Mutating a minibinder against a plant GST domain protein

A helical tryptophan stands out among the nonpolar and positively charged side chains of this site, on a GST C-terminal domain-containing protein from Mesangiospermae.

Target: MEDKLVLLDLWASPFAMRIFGIGRKVWASKGEDQEAEKKELIEALKTMERELGDEHFFGGERIGFVDVALVPITSWFYTFETFVNFSIEAECPKFIAWSKRCLEKESVVKSLPDPKKIYGYALELKKKFGIA

Starting 64-residue minibinder: MSKKEEIKERFERGKGYLAYIFAKALSNDDGEDSELSLEAFKFMFDSALRILELLYEEEIKKLQ

All structures and binding changes here are computed, and none has been checked by experiment.

Two binder helices lie against the target's Phe20, Phe65, Val68, Pro72 and that tryptophan, Trp76. Below, mutated residues belong to the binder and their contact partners to the target. Each design is built on, and compared with, the best so far, called the incumbent.

Design 1. K24V+S37L replaces Lys24, which rests on Met17, and Ser37, which hydrogen-bonds to target Arg24. In our computational screen, the pair is predicted to leave binding about unchanged, so the start remains the incumbent. Val24 grazes Ser13, and Leu37 lies against Arg24 without a hydrogen bond, suggesting that this bond is dispensable.

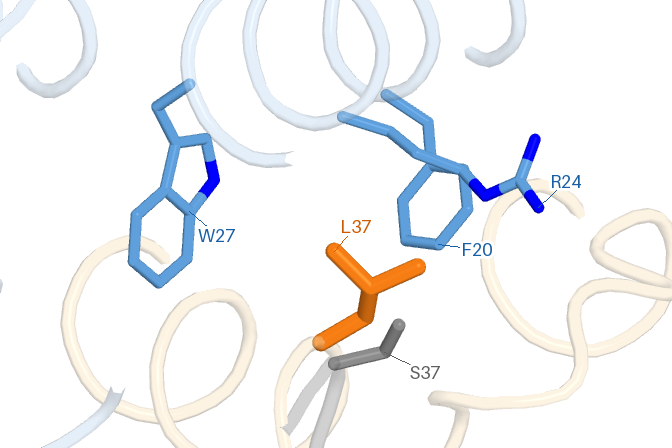
S37L beside target Phe20, Arg24 and Trp27, with the old side chain gray, the new orange and target residues blue. Throughout, dashed lines are the polar contacts of just the one model drawn; some don't hold up in repeat predictions, and the text doesn't count them.

Design 2. F22E+E39Q+L52R alters Phe22 on Phe20, Glu39 hydrogen-bonded to Tyr121, and Leu52 on Phe65 and Val68. This design is predicted to bind more weakly and is dropped. Glu22 loses steady contact, Gln39 loses the hydrogen bond, and Arg52 only brushes its partners. Charges facing nonpolar surface are a plausible cause.

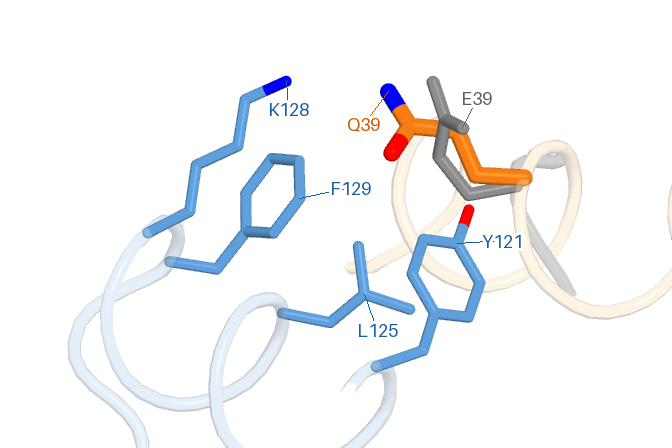
E39Q with target Tyr121 and Leu125.

Design 3. I21L+F41L+I51V changes the lightly engaged Ile21, Phe41 on Phe20 and Arg24, and Ile51 on Val68, Val108 and Ser111. Relative to the incumbent, it makes a poorer predicted binder. Leu21 reaches Ser13, Leu41 loses Arg24, and Val51 keeps its partners, adding a backbone hydrogen bond. The smaller side chains may fit less snugly.

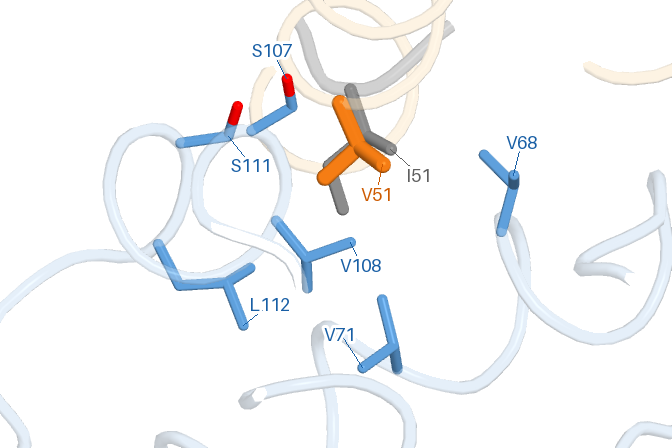
I51V with target Val68, Val108 and Ser111.

Design 4. R10K+I51R swaps Arg10, which has no stable partner, and Ile51, seated against the two target valines. The pair is predicted to weaken the interaction greatly. The complex cannot be modelled reliably, so new contacts are unknown, but forcing a charge against those valines is the likelier culprit.

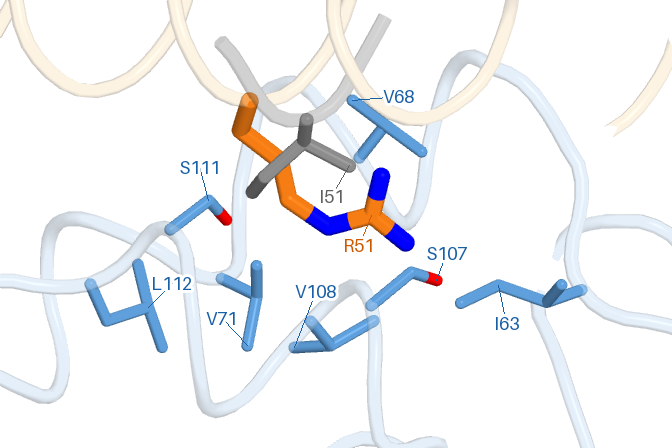
I51R with target Val68 and Val108.

Design 5. K24Y+E39P replaces Lys24 on Met17 and Glu39, which touches Tyr121 and Leu125. The predicted bottom line is binding essentially unaffected, and neither mutation is kept. Tyr24 still meets Met17, while Pro39 leans on Tyr121, perhaps offsetting the lost hydrogen bond.

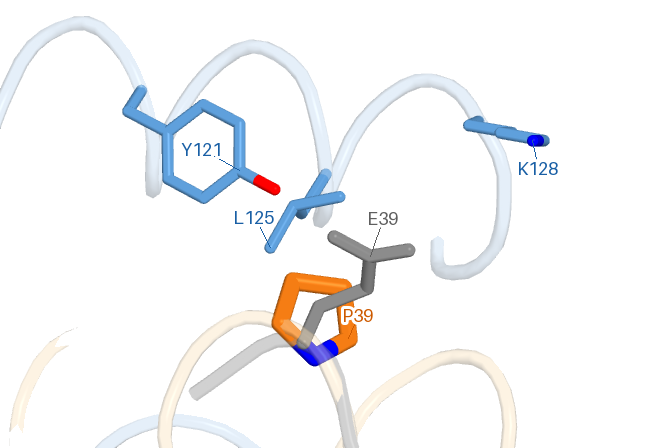
E39P with target Tyr121, Leu125 and Lys128.

Design 6. F41R removes a ring lying against Phe20 and Arg24. There is reason to expect binding neither stronger nor weaker, so the incumbent stays. Arg41 only skims Phe20, while binder Phe43 gains Pro113 and Ile118. The ring at 41 appears nonessential.

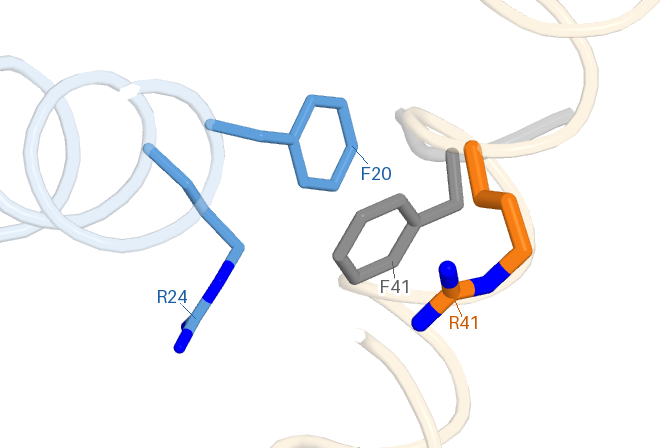
F41R with target Phe20 and Arg24.

Design 7. E53F replaces a second-helix glutamate that makes no lasting target contact. The mutation is predicted to strengthen binding greatly, and this design becomes the incumbent. Phe53 has no steady partner either, but in the first helix binder Arg10 and Arg13 gain Phe65, and binder Leu18 gains Val68. Direct contact cannot explain the result; the ring may alter how the helices settle together.

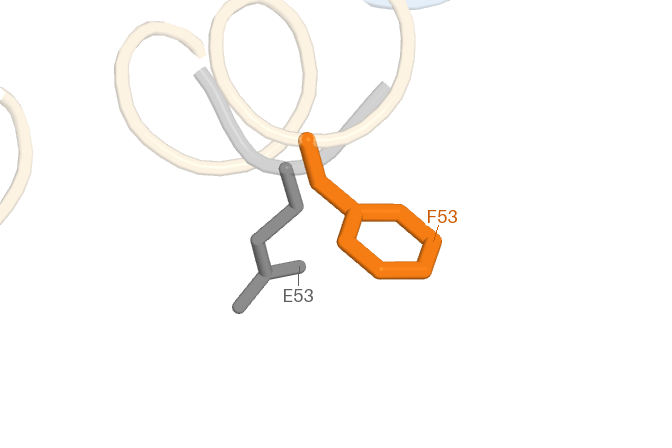
E53F, with no target residue near enough to draw.

Design 8. A40V+F41Y+M44L changes Ala40 on Trp76, Phe41 on Phe20, and Met44 among Phe20, Pro72, Ile73 and Trp76. As modelled, this design binds more strongly, and all three mutations carry forward. The partners persist, except that Leu44 leaves Trp76, and binder Arg50 gains a hydrogen bond to the Ser111 backbone. Branched side chains may fit this nonpolar patch better, though no single mutation can be credited.

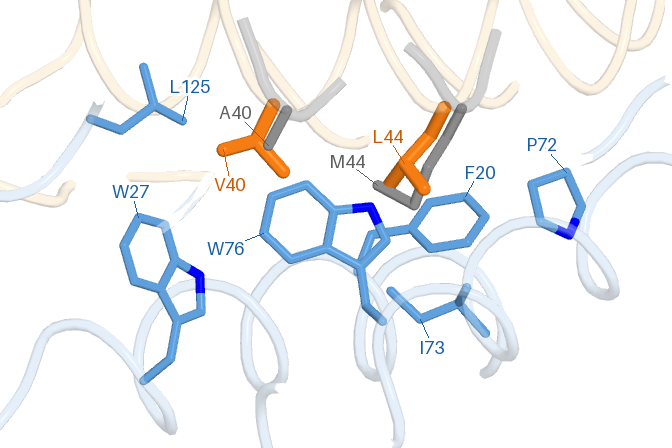
M44L and A40V with target Phe20, Pro72, Ile73 and Trp76.

Design 9. L52M+L55F replaces Leu52 on Phe65 and Leu55 on Lys105 and Ser107. Relative to the incumbent, the result is a far poorer predicted binder. Met52 adds Val68 and Phe55 adds Ile63, Val68 and Val108, yet binder Arg10 and Arg13 lose Phe65. The added bulk may displace the first helix, outweighing local gains.

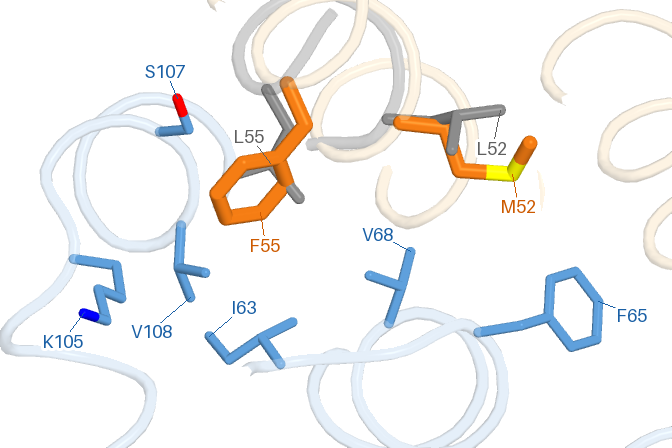
L55F and L52M with target Ile63, Phe65 and Val68.

Design 10. E58Q neutralizes Glu58, which forms a salt bridge with Lys105 and a hydrogen bond with Ser107. In the prediction it leaves the interaction much as it was, and it is not adopted. Gln58 retains only the hydrogen bond, so the salt bridge probably contributes little.

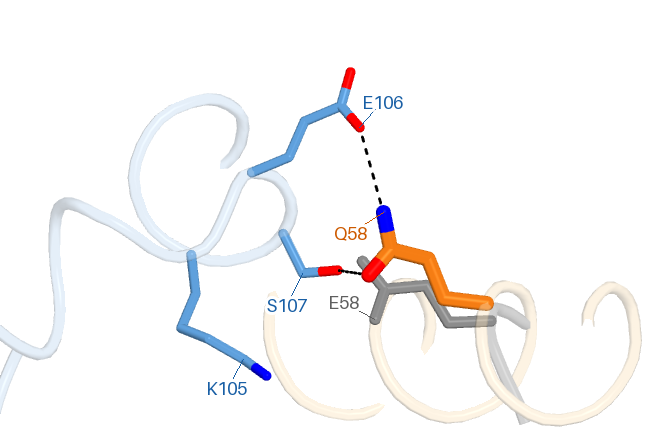
E58Q with target Lys105, Glu106 and Ser107.

Design 11. L36I+S47F+E58I alters Leu36 on Trp27, Leu125 and Phe129, Ser47 on Pro72, and Glu58 on Lys105 and Ser107. The computed verdict is poorer binding. Ile36 trades Leu125 for Arg24, Ile58 loses both polar links, and Phe47 spreads onto Ser111, Leu112 and Pro113. Binder Arg50 and Ile51 lose their hydrogen bonds to Ser111, possibly crowded out by the ring.

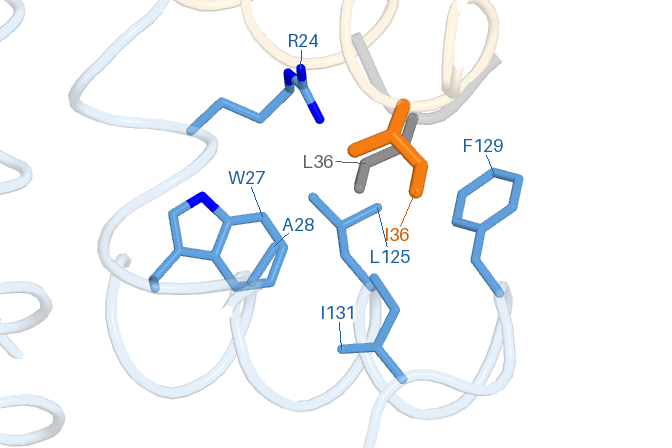
L36I with target Trp27, Leu125 and Phe129.

Design 12. L44S+L55Q puts polar groups in place of Leu44, on Phe20, Pro72 and Ile73, and Leu55, on Lys105 and Ser107. Binding is expected to be about equally strong, and the incumbent stands. Ser44 keeps only Phe20, and Gln55 makes glancing contacts. A new hydrogen bond from binder Tyr41 to the Gly21 backbone may compensate.

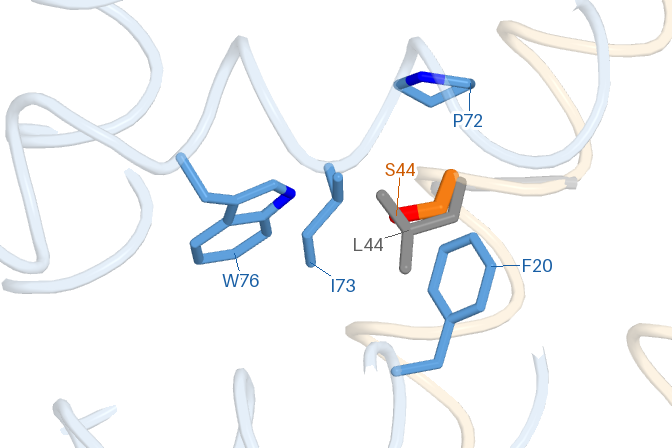
L44S with target Phe20, Pro72 and Ile73.

Design 13. A25G+L44I+L52A changes Ala25 on Met17 and Phe20, Leu44 on Phe20, Pro72 and Ile73, and Leu52 on Phe65. Our screen predicts much weaker binding. Gly25 and Ala52 scarcely reach the target, and Ile44 loses Ile73. Thinner packing probably hurts, and glycine may also loosen the first helix.

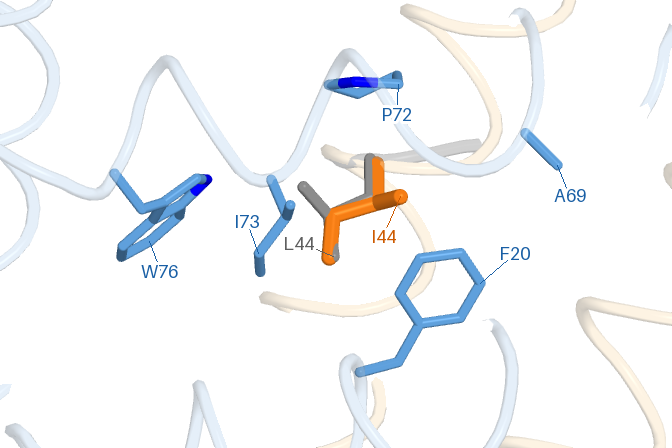
L44I with target Phe20, Pro72 and Ile73.

Design 14. E39M+F43N replaces Glu39, which has polar links to Tyr121 and Lys128, and Phe43, lying on Pro113, Ile118 and Tyr121. This design is computed to bind more strongly and becomes the incumbent. Met39 lies along Leu125, Lys128 and Phe129, Asn43 hydrogen-bonds to Trp76, and binder Asp33 gains Arg24 and Phe129. Methionine plausibly suits these greasy neighbors, and the small amide the tryptophan's ring NH, but their effects cannot be separated.

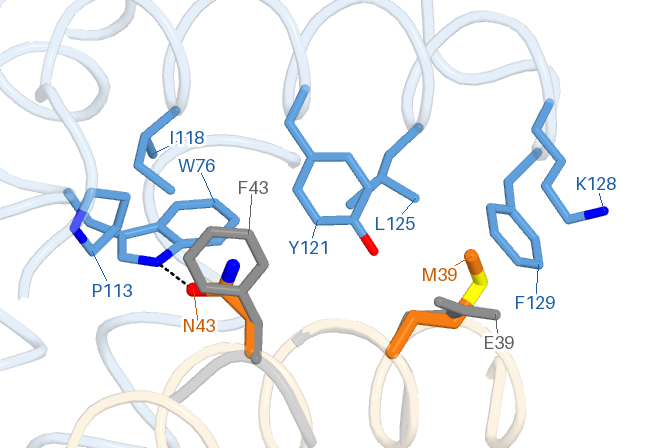
E39M and F43N with target Trp76, Leu125, Lys128 and Phe129.

Design 15. F22V+D30Q+N43Y alters Phe22 on Phe20, Asp30 salt-bridged to Lys25, and Asn43 bonded to Trp76. Against the incumbent, it makes a much poorer predicted binder. Val22 and Gln30 disengage, while Tyr43 hydrogen-bonds to Ser75 and touches Trp76, Pro113 and Ile118. Losing Phe22 may matter, as in design 2, though it never changes alone.

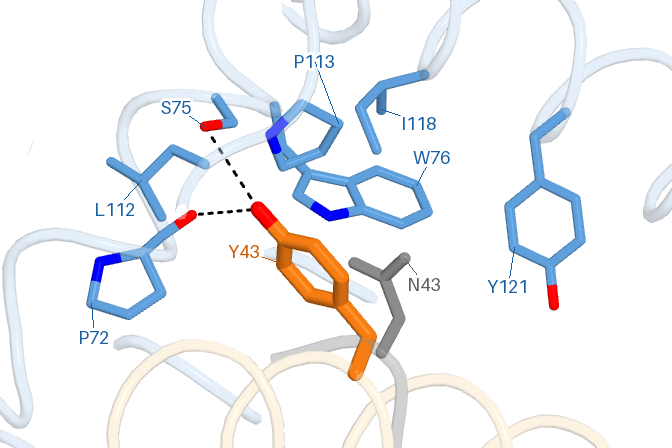
N43Y with target Ser75, Trp76 and Pro113.

Design 16. A25K+L36F enlarges Ala25 on Met17 and Leu36 among Arg24, Trp27, Leu125 and Phe129. The thing to know is that the modelled interaction weakens sharply. Lys25 keeps Met17, Phe36 trades Phe129 for Trp76, and binder Arg10 and Arg13 lose Phe65. Extra bulk at this end may tilt the whole binder.

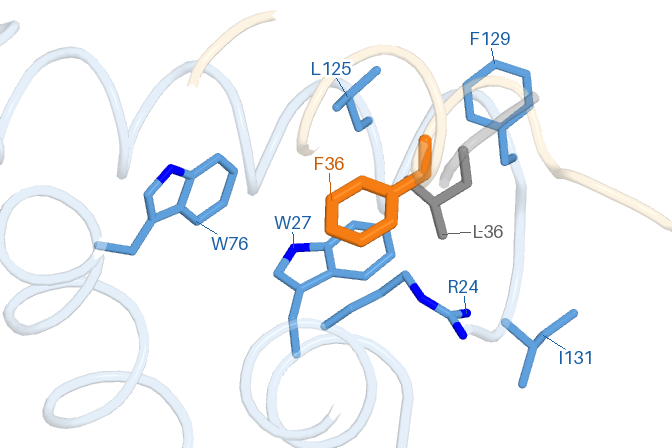
L36F with target Trp27, Trp76 and Phe129.

Design 17. V40E+E59K changes Val40, on Arg24 and Trp76, and Glu59, salt-bridged to Arg62. The bottom line is poorer predicted binding. Glu40 keeps its partners and hydrogen-bonds to the Arg24 backbone, while Lys59 loses the bridge. That loss, or partly burying an acid beside Trp76, could be responsible.

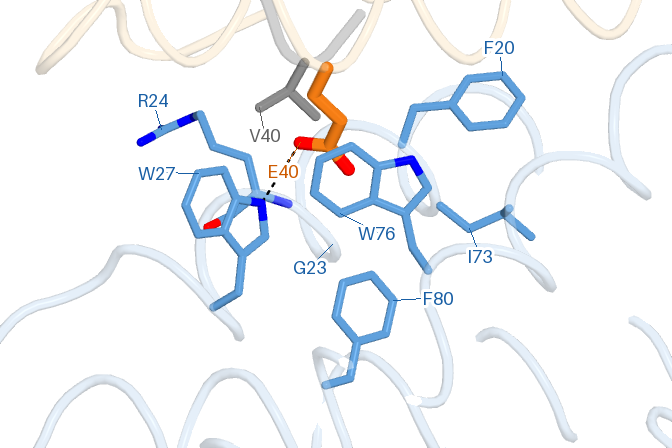
V40E with target Arg24, Trp27 and Trp76.

The best overall is design 14, which carries E39M+A40V+F41Y+F43N+M44L+E53F. Its interface is modelled with confidence, and it is predicted to bind far better than the start.

Final sequence: MSKKEEIKERFERGKGYLAYIFAKALSNDDGEDSELSLMVYKNLFDSALRILFLLYEEEIKKLQ

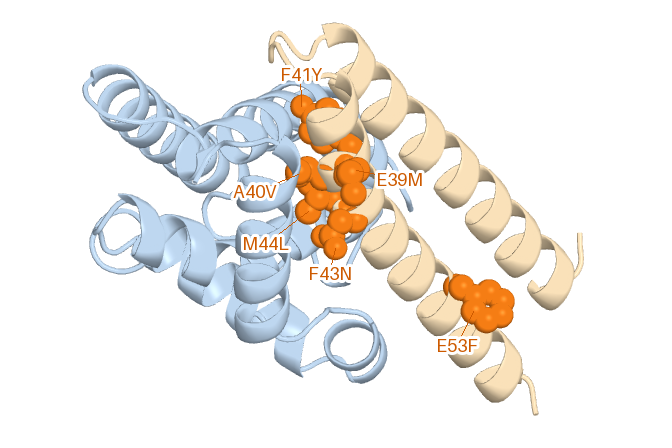
The final complex, with the target pale blue, the binder pale orange and side chains that differ from the start as orange spheres.

The predictions favor a nonpolar binder face with carefully sized side chains: Phe22 against Phe20, Ala25 against Met17, Leu36 beside Trp27, Val40 on Trp76, Ile51 against Val68 and Val108, and Leu52 on Phe65. They also favor Met39 by Leu125 together with a small hydrogen-bonding Asn43 at Trp76. Most of these preferences rest on combined mutations; the one isolated gain is binder Phe53, which seems to act indirectly. Binder positions 24, 37, 41 and 44 look more tolerant, and 58 need not be charged.

The predictions argue against charges at binder positions 22, 40, 51 and 52, and against trimming several packing residues at once. They also discourage added bulk at 25, 36, 47 or 55, where new local contacts can come with losses elsewhere.